The binder covers a patch of helices, loops and strand edges that mixes aromatic, small hydrophobic and charged side chains. This surface belongs to a putative bacterial FMN-binding protein related to pyridoxamine 5'-phosphate oxidase, and the binder is a nanobody.

Target: MDLTDALTWAAKRKHGVLITIRSDGRPQSSDIVYGIRDGLFEISVTNGRAKTANMRRDPRVVLHLTDPATWSYVSFDARAELSESTKRAGDATSDLMVDYYAAVAGEPHPDLGEYRQAMADEGRLLVRLTPTGAVGQVH

Starting nanobody: QVQLQESGGGLVQAGGSLRLSCAASGNTARIIFMGWYRQAPGKEREFVAGIGVGRTDYADSVKGRFTISRDNAKNTVYLQMNSLKPEDTAVYYCAARGIDEIYPYWGQGTQVTVSS

The two are predicted to dock like this:
Amino acid sequence: MDLTDALTWAAKRKHGVLITIRSDGRPQSSDIVYGIRDGLFEISVTNGRAKTANMRRDPRVVLHLTDPATWSYVSFDARAELSESTKRAGDATSDLMVDYYAAVAGEPHPDLGEYRQAMADEGRLLVRLTPTGAVGQVH
Amino acid sequence: QVQLQESGGGLVQAGGSLRLSCAASGNTARIIFMGWYRQAPGKEREFVAGIGVGRTDYADSVKGRFTISRDNAKNTVYLQMNSLKPEDTAVYYCAARGIDEIYPYWGQGTQVTVSS
């Protein structure tokens, strides 16, 4: 499947199943919300989640999108890159998280200072998935 | 985490009104949706009303009778329920969903009982 066409279809959606690799080689699936910027998938995570630990160890992932209403699906092979955790409001990661909010919500957060502080309080970080291939069927 | 606390439920005669409140606490800055669901005994939980980014939605069964509103400064949503009917009897649950989460946080629920 053409990767550009797959990404155009995916840009109309926000939910998918992320598949990461456990230390024993078993796949682990997680429901996630994503944004797309510059041809990359973006997800917000914390360090305490299994998917985060899996991606730090092995960056190979699959992102699977299903749309039963149109009998459509796309499965992306991708490589994960993780930011540093947000350590304080105003750090570089808090900037990434502000931009992530705007991309997913369609408008900026109404109180950026509050949002940046919340990212620091939770130690949130951004994962970027670089898609390298796609298989699927879209209608 | 986010915690939700409902209030304002009770017993009311048909045709009456109630106002429900739901206050969110914890890390509320990620919330992009707050709303109300209800569940009558033996039935599935169903959507009632919700406020998201730039959008307010109602179930068909409550349109024109119920009004949802939000006070962002207090992280609180309200459900004004007018012209109540016995079929509105249910436990009403507040729900909130963060920007990066598929599944909502749920409150404990508040009972609304509409007598004939």

Numbering is sequential along each chain, with no antibody scheme. All structures and outcomes are computed by comparing modelled complexes, and none is measured. Each candidate is built from and compared with the incumbent, the best design so far.

## Candidate 1

The substitution is G to L at position 98 in CDR3, where glycine makes no steady target contact. It is predicted to boost affinity, and this candidate becomes the incumbent.

Leucine makes no steady contact either, though binder I32 moves from target Y101 to A105. The contacts do not explain the gain; replacing a flexible glycine may steady the loop.

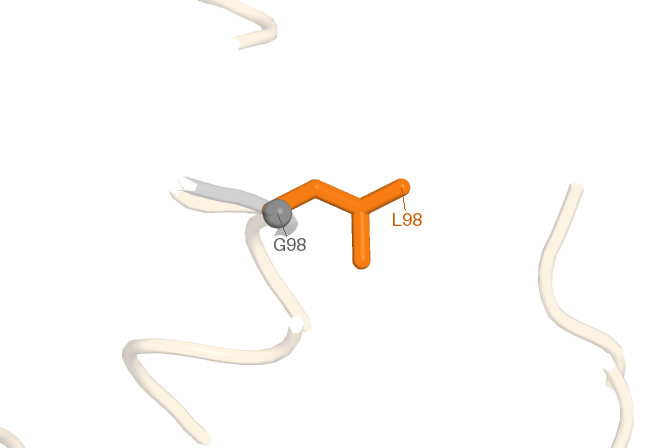
G to L at position 98, with the old side chain gray, the new one orange and no target residue (blue elsewhere) near enough to draw. Dashes in these pictures mark polar contacts in a single prediction; the description keeps to bonds found in a majority of the models.

## Candidate 2

The substitutions are I to S at position 32 (CDR1), G to V at 52 and G to L at 54 (CDR2), and I to V at 99 (CDR3). Beforehand, binder I32 rests on target A105, G52 has no steady partner, G54 grazes E107, and I99 contacts Y101, V104 and A105. Given these changes, the nanobody is predicted to bind better, and all are carried forward.

S32 now meets target Y101, V52 brushes A105 and E107, and V99 keeps Y101 and V104. Backbone hydrogen bonds join L54 to target E107 and binder I31 to Y101, while binder N27 loses its packing against E122. Smaller side chains may let the backbone settle closer, but no single substitution can be credited.

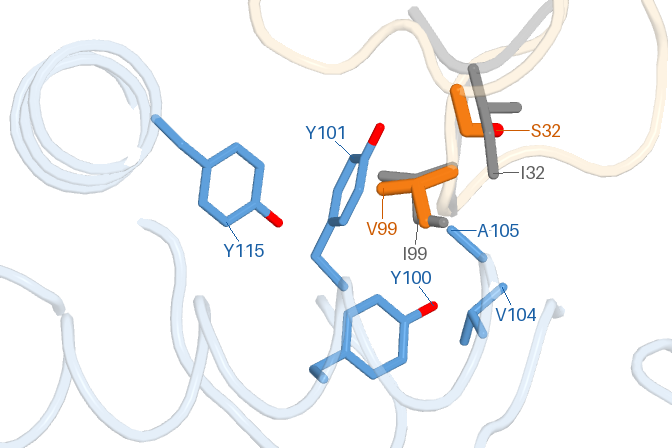
I to V at 99 and I to S at 32, near target Y101, V104 and A105.

## Candidate 3

This candidate has I to Y at position 31, S to W at 32, I to P at 102 and Y to I at 103. Binder I31 and S32 contact target Y101, I102 lies against target H15, D31 and I32, and Y103 hydrogen-bonds to D31. The predicted effect on binding is strongly negative.

The model finds no reliable placement. Crowding in CDR1 and lost CDR3 contacts are both plausible causes.

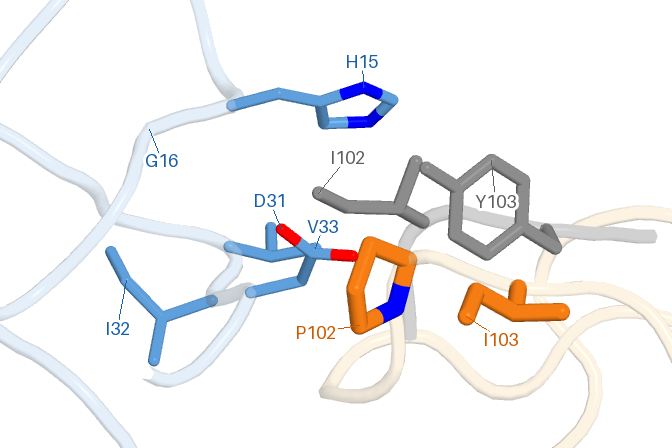
I to P at 102 and Y to I at 103, near target H15, D31 and I32.

## Candidate 4

Here I to P at position 102 accompanies Y to R at 103, replacing the residues that meet target H15, D31 and I32. The pair is predicted to compromise affinity severely.

Again the placement is uncertain. With CDR1 unchanged, altering this part of CDR3 is apparently enough to unsettle the complex.

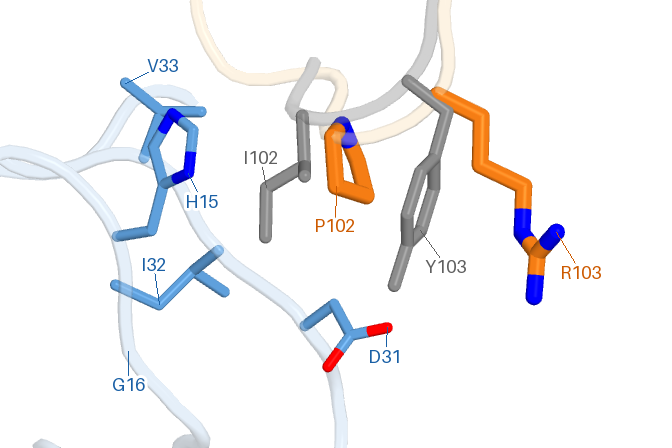
I to P at 102 and Y to R at 103, overlaid on the earlier pose near target H15, D31 and I32.

## Candidate 5

The substitutions are R to P at position 30 in CDR1 and I to V at 102. Binder R30 lies against target M119, E122 and R124 and forms a salt bridge with E122; I102 covers H15, D31 and I32. With both changes, the nanobody is expected to bind far worse.

No dependable pose emerges. Proline cannot form the salt bridge and valine offers less packing surface, so either may contribute.

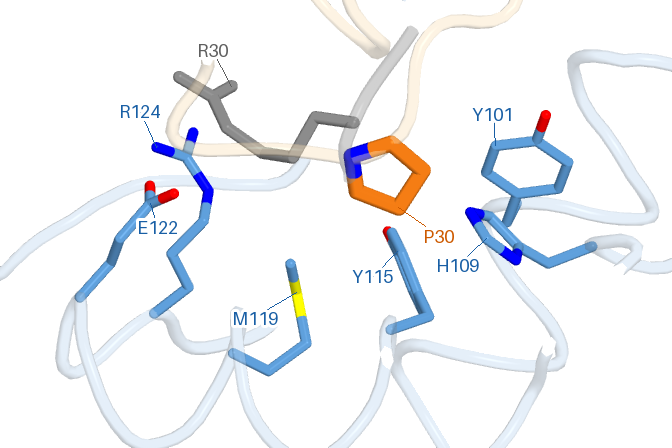
R to P at 30, overlaid on the earlier pose near target M119, E122 and R124.

## Candidate 6

This candidate combines N to D at position 27, V to I at 53, D to Q at 100 and I to V at 102. Binder N27 grazes target E122, V53 contacts Y101 and E107, and I102 covers H15, D31 and I32. Binder D100 touches target S44 and Y100 and pairs with R124. The computed effect on binding is strongly negative.

The binder cannot be placed with confidence. Removing the charge that pairs with R124 is one possible cause among several.

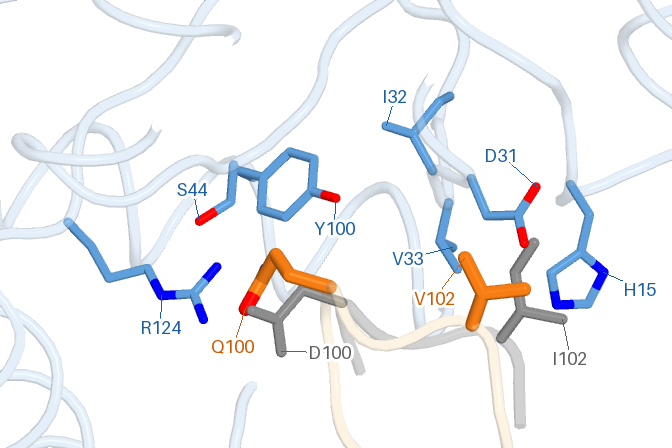
I to V at 102 and D to Q at 100, near target H15, I32, S44 and R124.

## Candidate 7

The substitutions are R to I at position 30, V to A at 53, L to M at 54 and D to E at 100. Binder R30 and D100 pair with target E122 and R124 respectively, while V53 and L54 both contact E107. Modelled affinity falls sharply.

The pose shifts, and positions 53 and 54 lose steady contact. Binder I30 and E100 reach target Y115, but neither keeps its salt bridge. New interactions, including a salt bridge from binder E101 to target R49, apparently do not compensate.

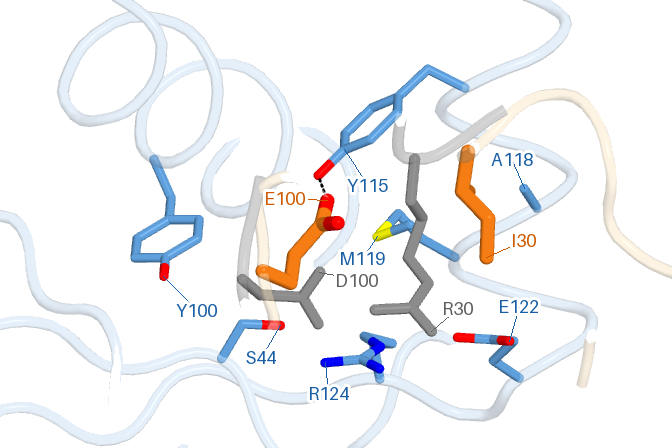
D to E at 100 and R to I at 30, near target Y115, E122 and R124.

## Candidate 8

Y to R at position 103 now stands alone, replacing the tyrosine that hydrogen-bonds to target D31. Given this substitution, the nanobody is predicted to bind far worse.

No reliable pose is found. Although arginine can pair with aspartate, this site seems to need the shape of tyrosine and its well-placed hydroxyl.

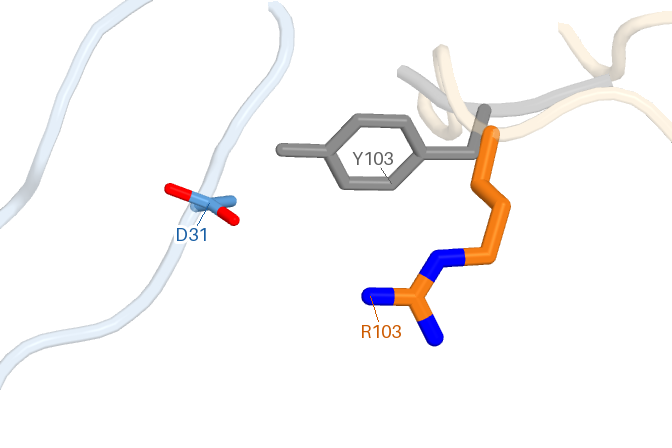
Y to R at 103, overlaid on the earlier pose beside target D31.

## Candidate 9

R to G at position 30 removes the side chain that lies along target M119, E122 and R124. The predicted effect on binding is strongly negative.

Glycine only brushes target Y101 and Y115. The packing and the E122 salt bridge probably outweigh any repulsion between binder R30 and target R124.

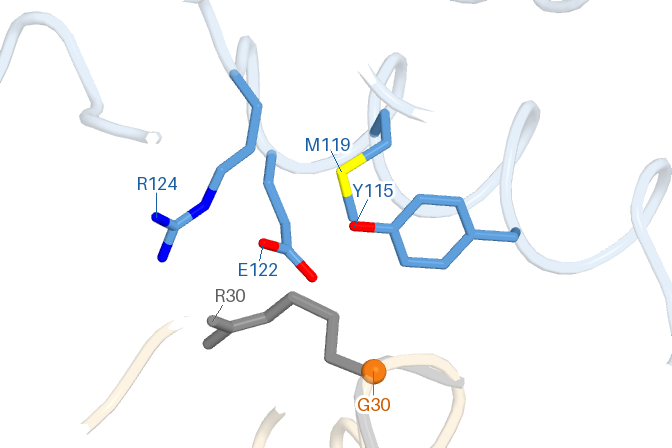
R to G at 30, near target M119, E122 and R124.

## Candidate 10

The substitution is I to V at position 31, which makes a backbone hydrogen bond with target Y101. It is predicted to leave affinity about the same, and the incumbent stays.

Valine keeps the bond. A backbone interaction plausibly tolerates so small a side-chain change.

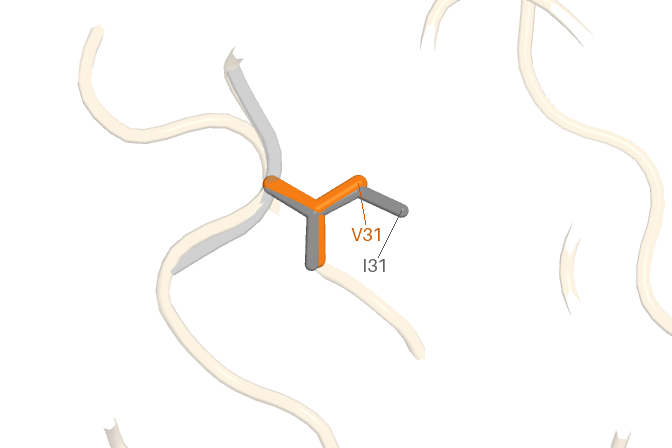
I to V at 31, with no target residue near enough to draw.

## Candidate 11

Here S to T at position 32 joins L to F at 54. Binder S32 touches target Y101, and L54 makes a backbone hydrogen bond with E107. With this pair, the nanobody is expected to bind far worse.

T32 and F54 still touch those partners, but the backbone bonds at binder positions 31 and 54 disappear. Added branching or ring bulk may displace the loops; the two effects cannot be separated.

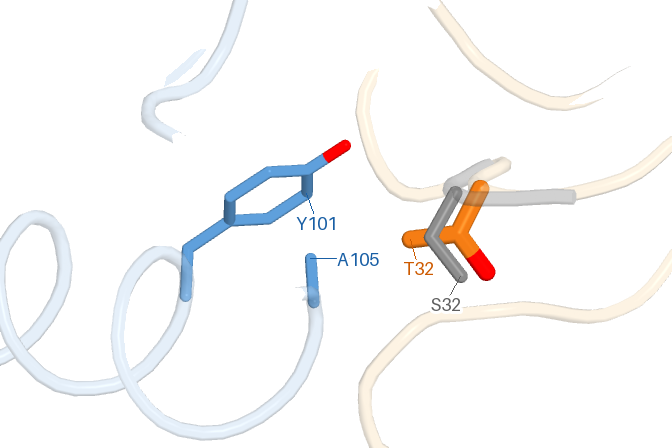
S to T at 32, near target Y101 and A105.

## Candidate 12

The substitutions are A to R at position 29 in CDR1 and L to R at 54. Binder A29 touches target E114 and makes a backbone hydrogen bond with H109, while L54 makes one with E107. The computed effect on binding is positive, and this candidate becomes the incumbent.

R29 keeps those contacts, adds target A118 and forms a salt bridge with D121. R54 trades its backbone bond for a salt bridge with E107. Long, positive side chains seem to suit these acidic sites, though neither is tested alone.

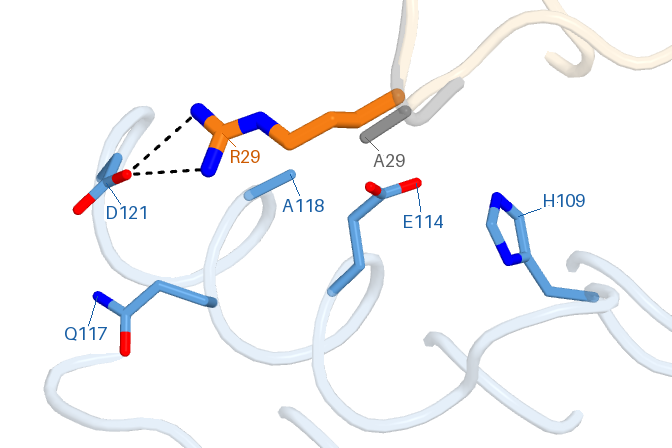
A to R at 29, near target H109, E114, A118 and D121.

## Candidate 13

R to K at position 30 replaces the arginine against target M119, E122 and R124. The substitution is predicted to compromise affinity.

Lysine keeps the E122 salt bridge but no longer packs against R124, and CDR2 contacts rearrange. Charge alone seems insufficient: arginine's flat guanidinium group probably fits better.

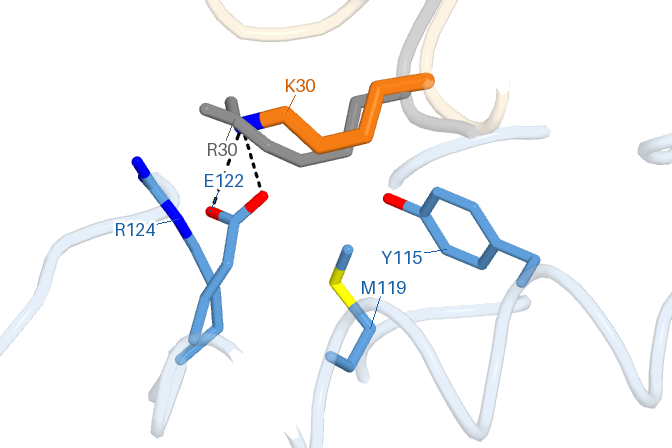
R to K at 30, near target M119, E122 and R124.

## Candidate 14

This candidate has R to N at position 29 and V to I at 99. Binder R29 contacts target H109, E114, A118 and D121, and V99 rests on Y101 and V104. Given both substitutions, the nanobody is predicted to bind worse.

N29 loses E114 and the D121 salt bridge, while I99 adds target Y100 and A105. The lost charge pair is a plausible cause, but isoleucine may also fit less well despite touching more.

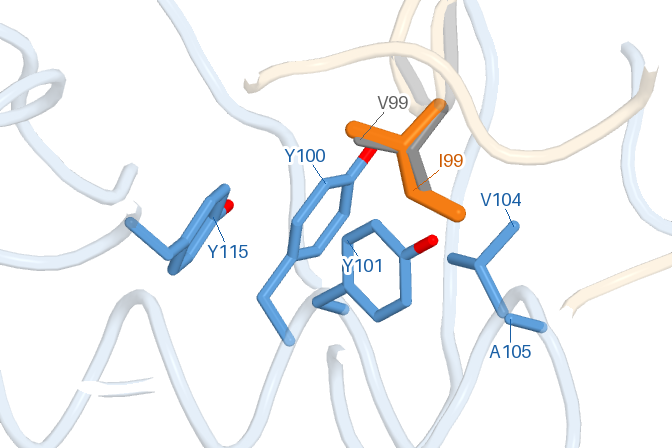
V to I at 99, near target Y100, Y101, V104 and A105.

## Candidate 15

The substitutions are V to I at position 53 and D to S at 100. Binder V53 contacts target Y101 and E107, while D100 touches Y100 and pairs with R124. The predicted effect on binding is strongly negative.

The binder adopts a different pose, with I53 grazing target D111 and S100 hydrogen-bonding to E122. The R124 salt bridge may help fix the orientation, although position 53 could also matter.

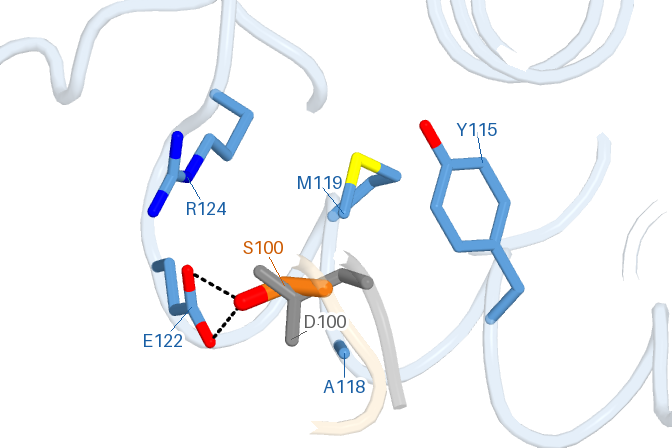
D to S at 100, with the old binder overlaid on the new pose near target E122 and R124.

## Candidate 16

R to K at position 30 is combined with Y to R at 103. Binder R30 pairs with target E122, and Y103 touches and hydrogen-bonds to D31. Predicted affinity drops sharply.

K30 keeps its salt bridge, but R103 finds no steady partner and binder R54 loses its salt bridge with target E107. The loss exceeds that from lysine alone, again suggesting that the tyrosine matters.

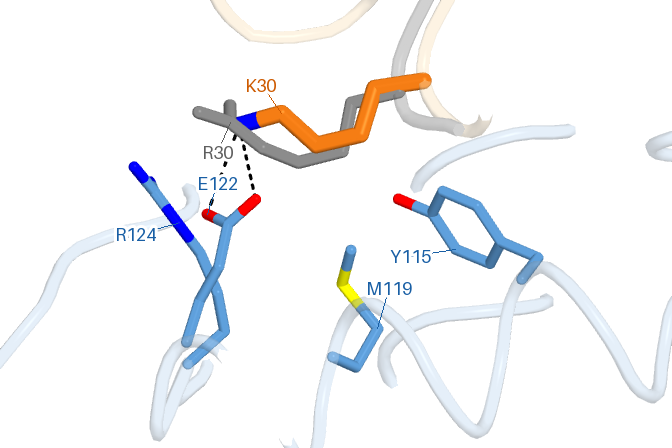
R to K at 30, near target M119, E122 and R124.

## What the target asks of a binder

The overall best is candidate 12, which carries R29, S32, V52, R54, L98 and V99. It has a confidently modelled interface and is predicted to bind far better than the start.

Final nanobody: QVQLQESGGGLVQAGGSLRLSCAASGNTRRISFMGWYRQAPGKEREFVAGIVVRRTDYADSVKGRFTISRDNAKNTVYLQMNSLKPEDTAVYYCAARLVDEIYPYWGQGTQVTVSS

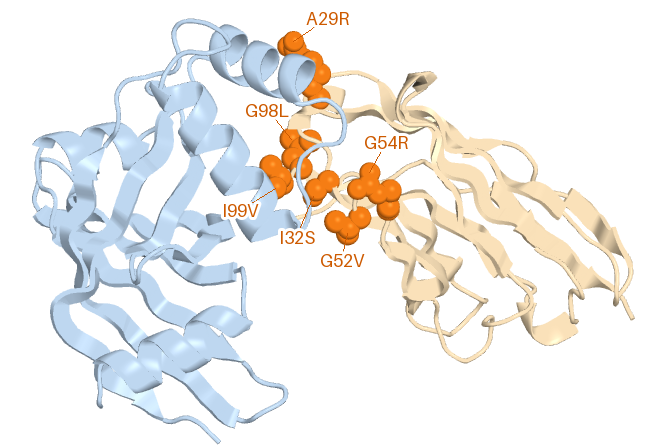
The final complex, with the target pale blue, the binder pale orange and substituted side chains as orange spheres.

The predictions favor matching the target's charges: arginines at binder positions 29, 30 and 54 face target D121, E122 and E107, with R55 also reaching E107, and aspartate at 100 faces R124. They also favor compact side chains around target Y101, V104 and A105, namely serine at 32 and valines at 52, 53 and 99. Leucine is preferred to glycine at 98, and position 31 accepts isoleucine or valine.

At target H15, D31 and I32, the predictions favor keeping binder I102 and Y103. The clearest things to avoid are glycine or lysine at 30 and arginine at 103, each tested alone. Replacing D100 or I102, or enlarging S32, also accompanies large predicted losses, but always alongside other substitutions.